# Nanobody mutations against the UPF0102 protein MAMT_02202

Target, MAMT_02202 from Verrucomicrobiota: MSLVSLLFGRPWRKNCELGRWGEREAARFLRRKGYRVLLRNVRIGGGEIDLVCRDASVLVFVEVKTRSSTEYGEPAEAVDAEKRARLVRAAYAYLEELGREEVTYRFDIVEVLAEVQAKHRIRLLSNAFGPP

Starting nanobody, numbered sequentially along the chain: QVQLQESGGGLVQAGGSLRLSCAASGSINSDYNMGWYRQAPGKEREQVAGIFTGDRIKYADSVKGRFTISRDNDTVYLQMNSLKPEDTAVYYCAAFVRRPGGQHKLRIYWGQGTQVTVSS

Here is the predicted structure of the unmutated complex.
Amino acid sequence: MSLVSLLFGRPWRKNCELGRWGEREAARFLRRKGYRVLLRNVRIGGGEIDLVCRDASVLVFVEVKTRSSTEYGEPAEAVDAEKRARLVRAAYAYLEELGREEVTYRFDIVEVLAEVQAKHRIRLLSNAFGPP
Amino acid sequence: QVQLQESGGGLVQAGGSLRLSCAASGSINSDYNMGWYRQAPGKEREQVAGIFTGDRIKYADSVKGRFTISRDNDTVYLQMNSLKPEDTAVYYCAAFVRRPGGQHKLRIYWGQGTQVTVSS
Repeated sequence: MSLVSLLFGRPWRKNCELGRWGEREAARFLRRKGYRVLLRNVRIGGGEIDLVCRDASVLVFVEVKTRSSTEYGEPAEAVDAEKRARLVRAAYAYLEELGREEVTYRFDIVEVLAEVQAKHRIRLLSNAFGPP
Repeated sequence: QVQLQESGGGLVQAGGSLRLSCAASGSINSDYNMGWYRQAPGKEREQVAGIFTGDRIKYADSVKGRFTISRDNDTVYLQMNSLKPEDTAVYYCAAFVRRPGGQHKLRIYWGQGTQVTVSS
């Protein structure tokens, strides 16, 4: 299965309008910070990468978290751990497919908070976690 | 440095079998993955099989059902059955070593290769 097939084969669902908007906002924000956005919504290795980017010579795997200002979620620890594991699996699969002799990489989180006044805030957590 | 030693290549008749072995040694202080690649004359190196994170096993479509990869500690094997002339290539062992630090690095180490020749 080619990487192109992975990018177009499995659209995400639930809350897709908010999530899709958040990913577009995150990508725009990262470009303004000097990142080059290479790929979006990569499903590989049994996991999922919201954005694959380059920050200078560093390959950056990005998780986008989008929420409204009034939203509270489940206890974060188990959900975050599972999402982190899925992202890490996908990132490792991506690197294995890439086949480059040496790659420097990291994991970033972009939080997109949708505010009621049509303003939103974006926070970048660079190098947010290491591999499990 | 990581060193990889392949063995088991050779000449075999079409329909035959070979078993490749590759032993990794050196300064390997982290989890790492291993796999097999091959390169036929005039072609780019291609993945044949790999054992990756989470014990995920991957095969090239051209070898599925005929080749089996397995691993015992720092040694990876490739059992090649029902060999075809188009399997003729130099087979390389690869180790994918992740090194922790301020920034994460992945590096691929390669063996020197072992020739597999499948005659008609």

All structures and changes in binding described here are computed, not measured.

## Round 1

R98Y and H104L, both in CDR3, together increase predicted affinity. Y98 keeps the arginine's contact with target Y92 and adds a hydrogen bond to target E96. L104 preserves the backbone hydrogen bond to target Y105 and the contacts with Y105 and P131, and also reaches F107, a nonpolar setting that plausibly suits leucine. Although binder T53 loses contact with Y92, this design becomes the parent.

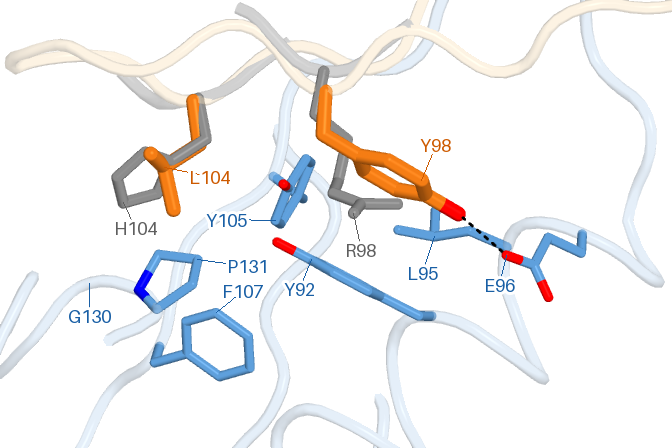
H104L and R98Y near target Y92, E96, Y105 and F107, with old side chains gray, new ones orange and target residues blue. The close-ups each come from a single predicted structure, whose polar contacts are dashed; the text counts only contacts that most of the models share.

## Round 2

With L104I and R107H in CDR3, predicted binding is much weaker. The parent's L104 lies against target Y105, F107 and P131, and its R107 against target E102, but the variant cannot be placed reliably. Isoleucine's branch next to the backbone may fit poorly, or the loss of positive charge beside E102 may matter.

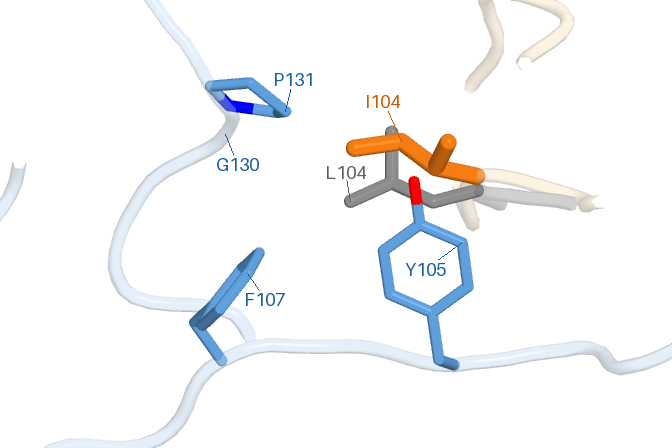
L104I laid onto the parent's pose, near target Y105, F107 and P131.

## Round 3

The CDR3 mutations G102Y, L104F and L106M leave predicted affinity about unchanged. F104 keeps leucine's contacts and extends to target G130, while M106 still meets target L95 and bonds to the V103 backbone. Y102 finds no steady partner, where glycine only grazed target N127. Both 104 and 106 appear to tolerate other hydrophobic residues, but the parent is retained.

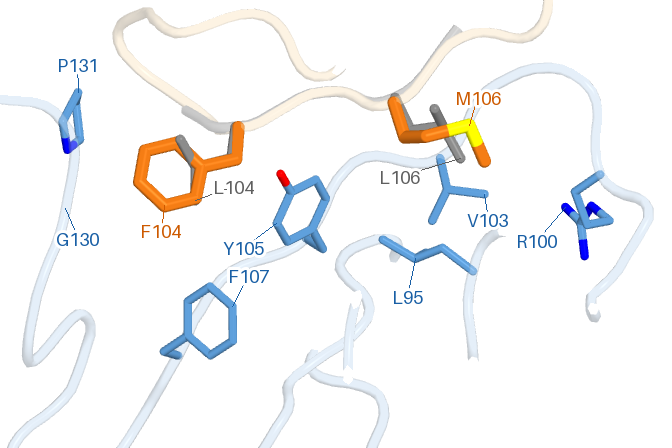
L104F and L106M beside target L95, V103, Y105 and F107.

## Round 4

R56E in CDR2 and L104P in CDR3 are strongly disfavored by the calculation. No dependable pose emerges, but either could do harm: glutamate puts a like charge where R56 formed a salt bridge with target E96, and proline lacks the amide hydrogen used in backbone pairing, here with target Y105.

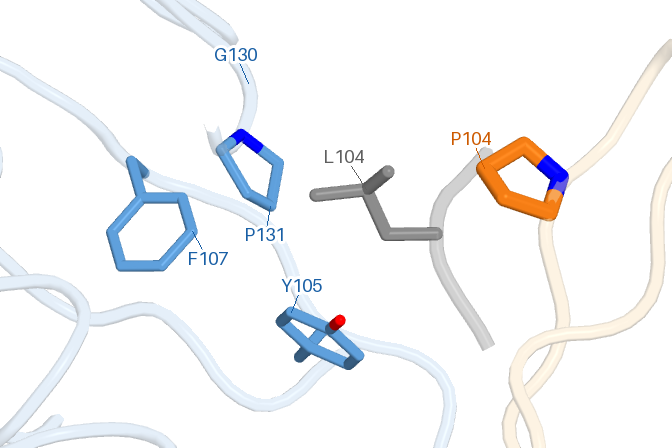
L104P overlaid on the parent's pose, beside target Y105, F107 and P131.

## Round 5

Predicted affinity decreases sharply with Q103H and I108E in CDR3. In the parent, Q103 touches target T104, and I108 rests against target G99, R100 and E101, pairing with the E101 backbone. The variant's placement is uncertain, though exchanging a hydrophobic residue for an acid beside E101 is a plausible cost.

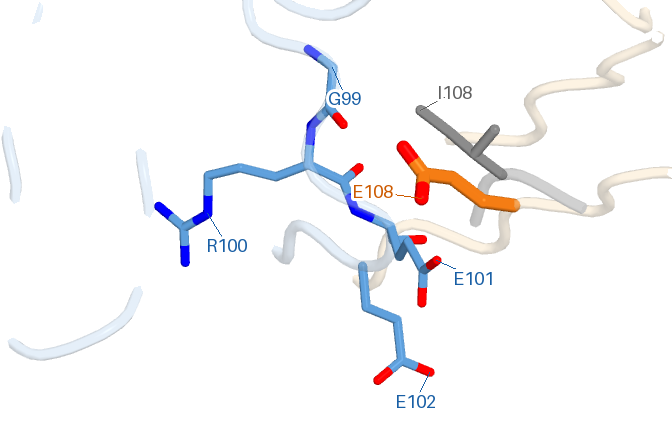
I108E laid onto the parent's pose, near target G99, R100 and E101.

## Round 6

F96K and I108N, both in CDR3, are far inferior by the score. They remove the ring that lies against target E96 and the branched hydrocarbon against target G99–E101, and no reliable complex results. Lysine could in principle pair with E96, but that apparently cannot offset the lost nonpolar surface.

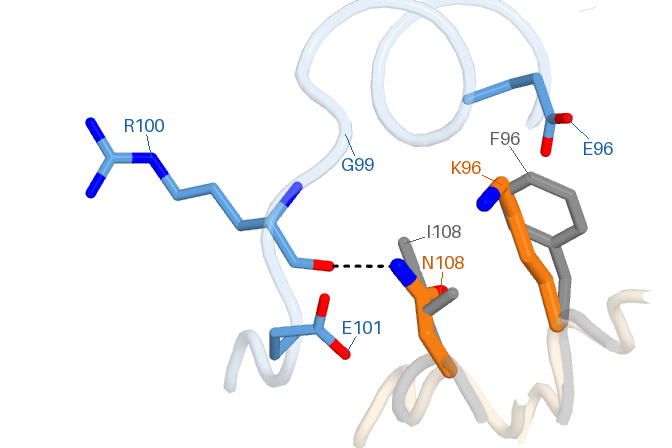
I108N and F96K near target E96, G99, R100 and E101.

## Round 7

Combining Y98K and I108L in CDR3 makes predicted binding much weaker. Lysine gives up the ring and hydroxyl that engage target Y92 and E96, while leucine keeps the hydrophobicity beside target G99–E101 but alters its shape. With the pose unresolved, even the conservative mutation may share responsibility.

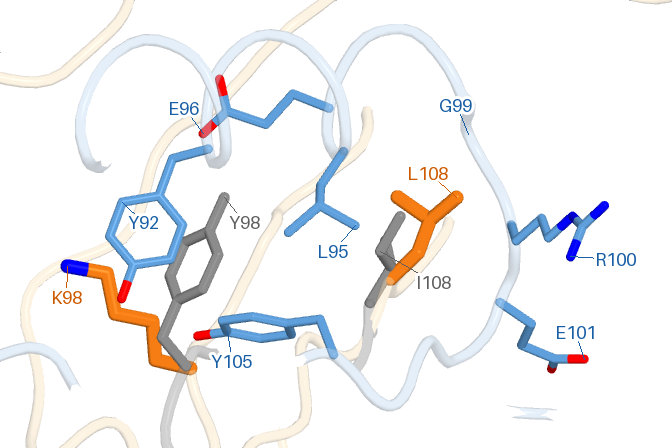
I108L and Y98K near target Y92, E96, G99 and E101.

## Round 8

N33I in CDR1, with Y98E and L104V in CDR3, greatly decreases predicted affinity. The parent's N33 and Y98 both hydrogen-bond to target E96; isoleucine cannot do so, and glutamate would probably repel it. Valine also shortens the side chain facing target F107. The model finds no trustworthy arrangement, so these remain inferences.

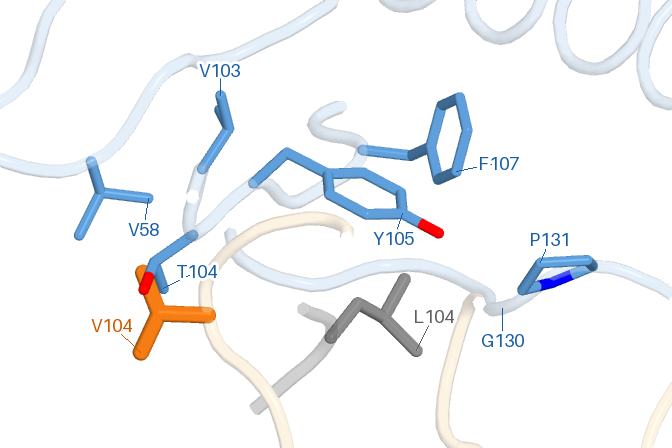
L104V overlaid on the parent's pose, beside target Y105, F107 and P131.

## Round 9

The calculation strongly disfavors N33L in CDR1 paired with Y98I in CDR3. Again the binder has no settled position. Neither aliphatic side chain can hydrogen-bond to target E96, which suggests that this carboxylate needs polar partners, although the lost ring against target Y92 may also count.

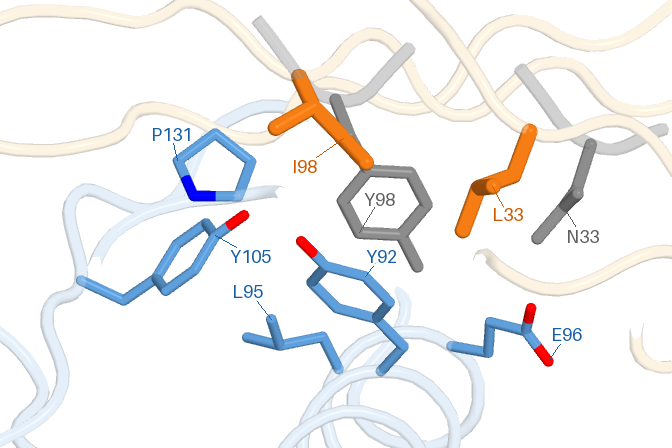
Y98I and N33L near target Y92, L95 and E96.

## Round 10

F52Y in CDR2 and L106F in CDR3 give stronger predicted binding. Y52 lies against target E96 much as phenylalanine did. F106 retains the backbone bond to target V103 and spreads its contacts from L95 to V103 and Y105, while binder I108 loses touch with target G99. Fuller coverage of this hydrophobic patch is a likely, though not isolated, cause. The variant is the new parent.

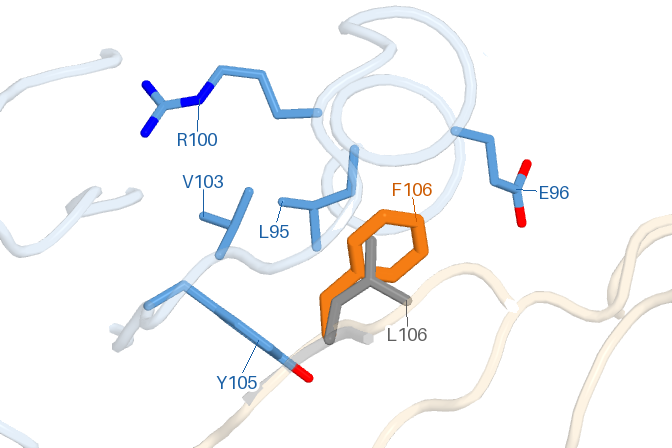
L106F beside target L95, V103 and Y105.

## Round 11

D31I in CDR1, G54D in CDR2 and F96W in CDR3 are together inferior by the score. Positions 31 and 54 make no steady target contact before or after, while W96 adds target G99 to its contact with E96. The pose shifts: binder Y52 gains a hydrogen bond to E96, but Y98 loses its own, and the salt bridge from binder K58 to target E97 breaks. The rearrangement may explain the decline, and the parent stands.

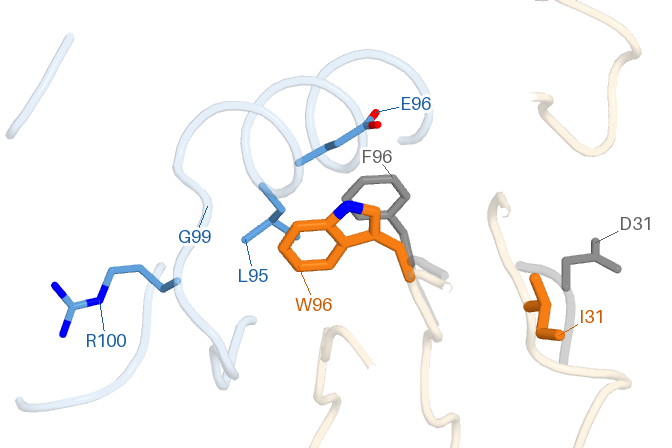
F96W and D31I, with target L95, E96, G99 and R100.

## Round 12

Predicted affinity increases with R56S in CDR2 and F96W and L104M in CDR3. By now R56 only brushes target G45, so serine sacrifices little. W96 hydrogen-bonds to target E96, which phenylalanine could not, and flexible M104 adds target F107 to the parent's contacts with Y105, R106 and P131.

Binder Y52 and framework Q47 also gain hydrogen bonds to E96, and framework Y37 bonds to its backbone, while the N33 hydrogen bond and K58 salt bridge disappear. Given round 11, tryptophan's value seems to depend on the accompanying mutations. All three are carried forward.

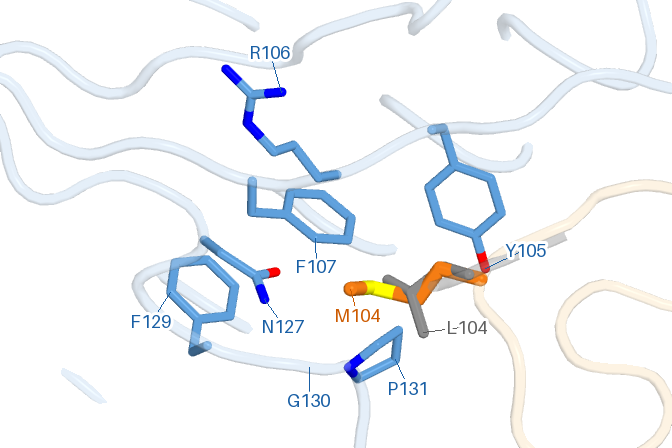
L104M beside target Y105, R106, F107 and P131.

## Round 13

R99K and I108K in CDR3 are far inferior to the new parent by the score. K99 loses arginine's contact and backbone hydrogen bond with target P131. K108 still pairs with the target E101 backbone but no longer nestles against G99 and E101. Binder Y37, Q47 and Y52 lose their bonds to target E96, and the returning N33 and K58 interactions apparently do not compensate.

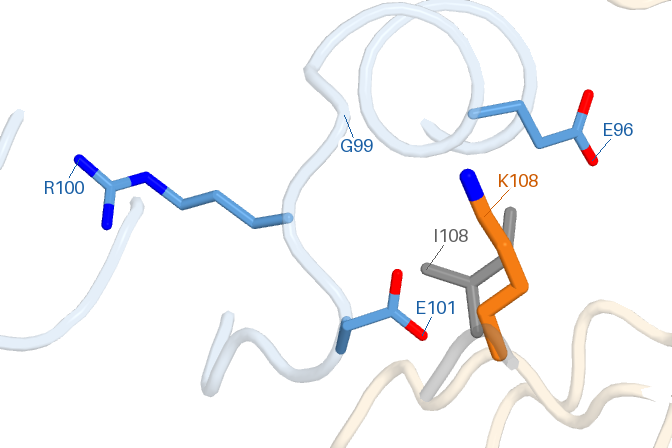
I108K near target E96, G99, R100 and E101.

## Round 14

Predicted binding is far weaker for Y98L with R107S, both in CDR3. The parent's Y98 touches target Y92 and hydrogen-bonds to E96, and its R107 forms a salt bridge with target E102. Neither replacement can reproduce these polar interactions, which may be why no credible pose is found.

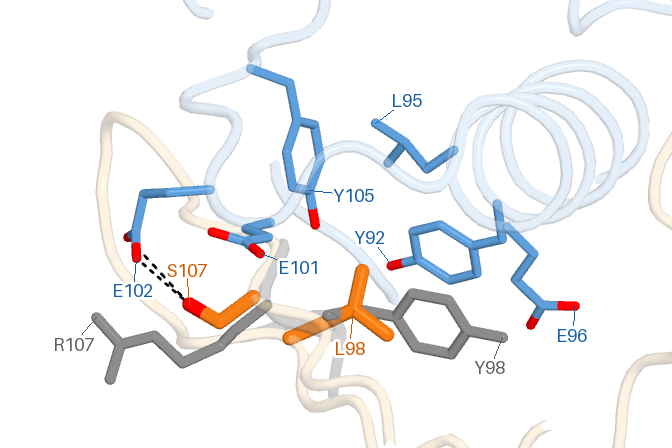
Y98L and R107S near target Y92, E96 and E102.

## Round 15

Y98L, R99T and F106A, all in CDR3, sharply decrease predicted affinity. They remove the hydroxyl directed at target E96, shorten the side chain reaching target P131, and strip the ring from target L95 and Y105. The complex is too uncertain to apportion these losses.

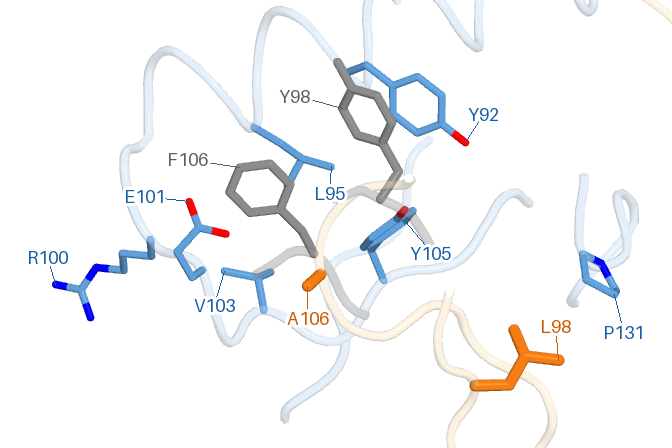
F106A and Y98L near target Y92, L95, V103 and Y105.

## Round 16

K58I in CDR2, with F106W and I108Y in CDR3, is heavily disfavored by the calculation. K58 only skims target A93 in the parent, whereas F106 fits against target L95 and Y105, and I108 against G99 and E101. The larger rings may crowd these sites, though no reliable pose is available to confirm it.

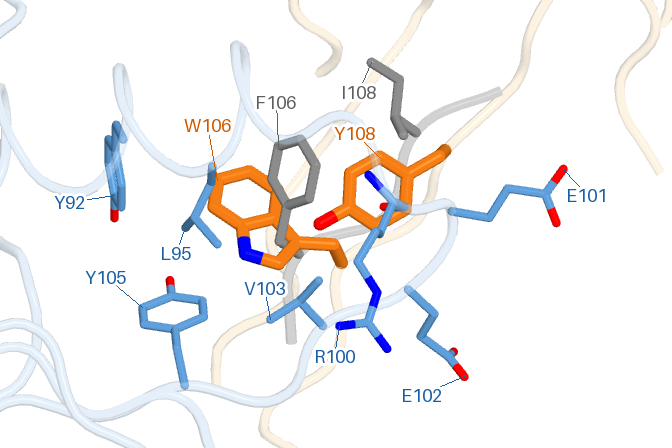
F106W and I108Y laid onto the parent's pose, near target L95, E101, V103 and Y105.

## Round 17

W96H and K105M in CDR3 make predicted binding much weaker. H96 still touches target E96 but loses the hydrogen bond, and binder Y37 and Q47 lose theirs, while framework W110 loses its packing against target G99. M105 keeps the contact with target E102 without lysine's complementary charge. Both the disrupted network and the lost charge may contribute.

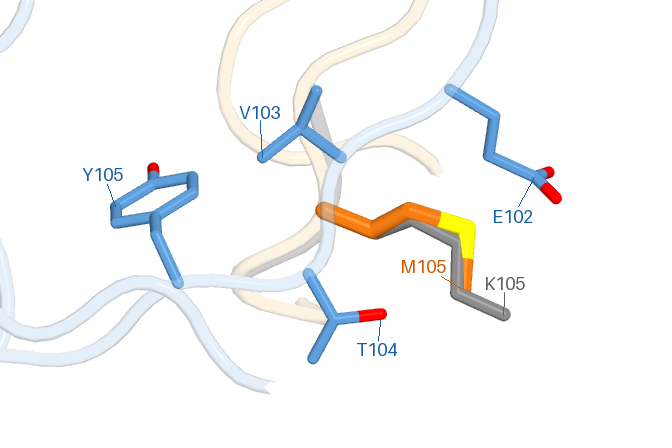
K105M beside target E102, V103, T104 and Y105.

## What the predictions favor

The best design comes from round 12. It carries F52Y, R56S, F96W, R98Y, H104M and L106F, and its predicted binding is far stronger than the starting nanobody's, with a confidently modelled interface.

Final nanobody: QVQLQESGGGLVQAGGSLRLSCAASGSINSDYNMGWYRQAPGKEREQVAGIYTGDSIKYADSVKGRFTISRDNDTVYLQMNSLKPEDTAVYYCAAWVYRPGGQMKFRIYWGQGTQVTVSS

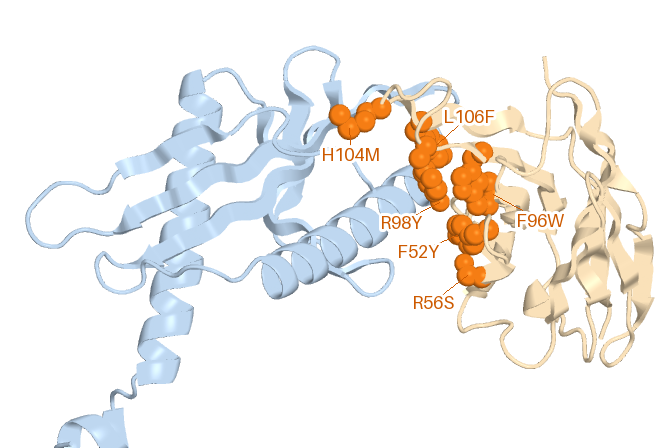
The final complex, with the target pale blue, the binder pale orange and side chains that differ from the start as orange spheres.

The predictions favor a CDR3 that pairs its backbone with target E101, V103 and Y105 through binder positions 108, 106 and 104. These positions suit hydrophobic side chains of particular shapes: isoleucine at 108, phenylalanine at 106, and methionine or leucine at 104. Target E96 is best served by hydrogen-bond donors, namely binder W96, Y98, Y52 and Q47, with Y37 at its backbone. Binder R99 against target P131, and K105 and R107 beside target E102, complete the arrangement.

Because every round combines mutations, the warnings are inferences. The calculation disfavors variants that replace I108 or Y98, put proline or a β-branched residue at 104, place alanine or tryptophan at 106, bring acids near target E96, or remove positive charge beside target E102.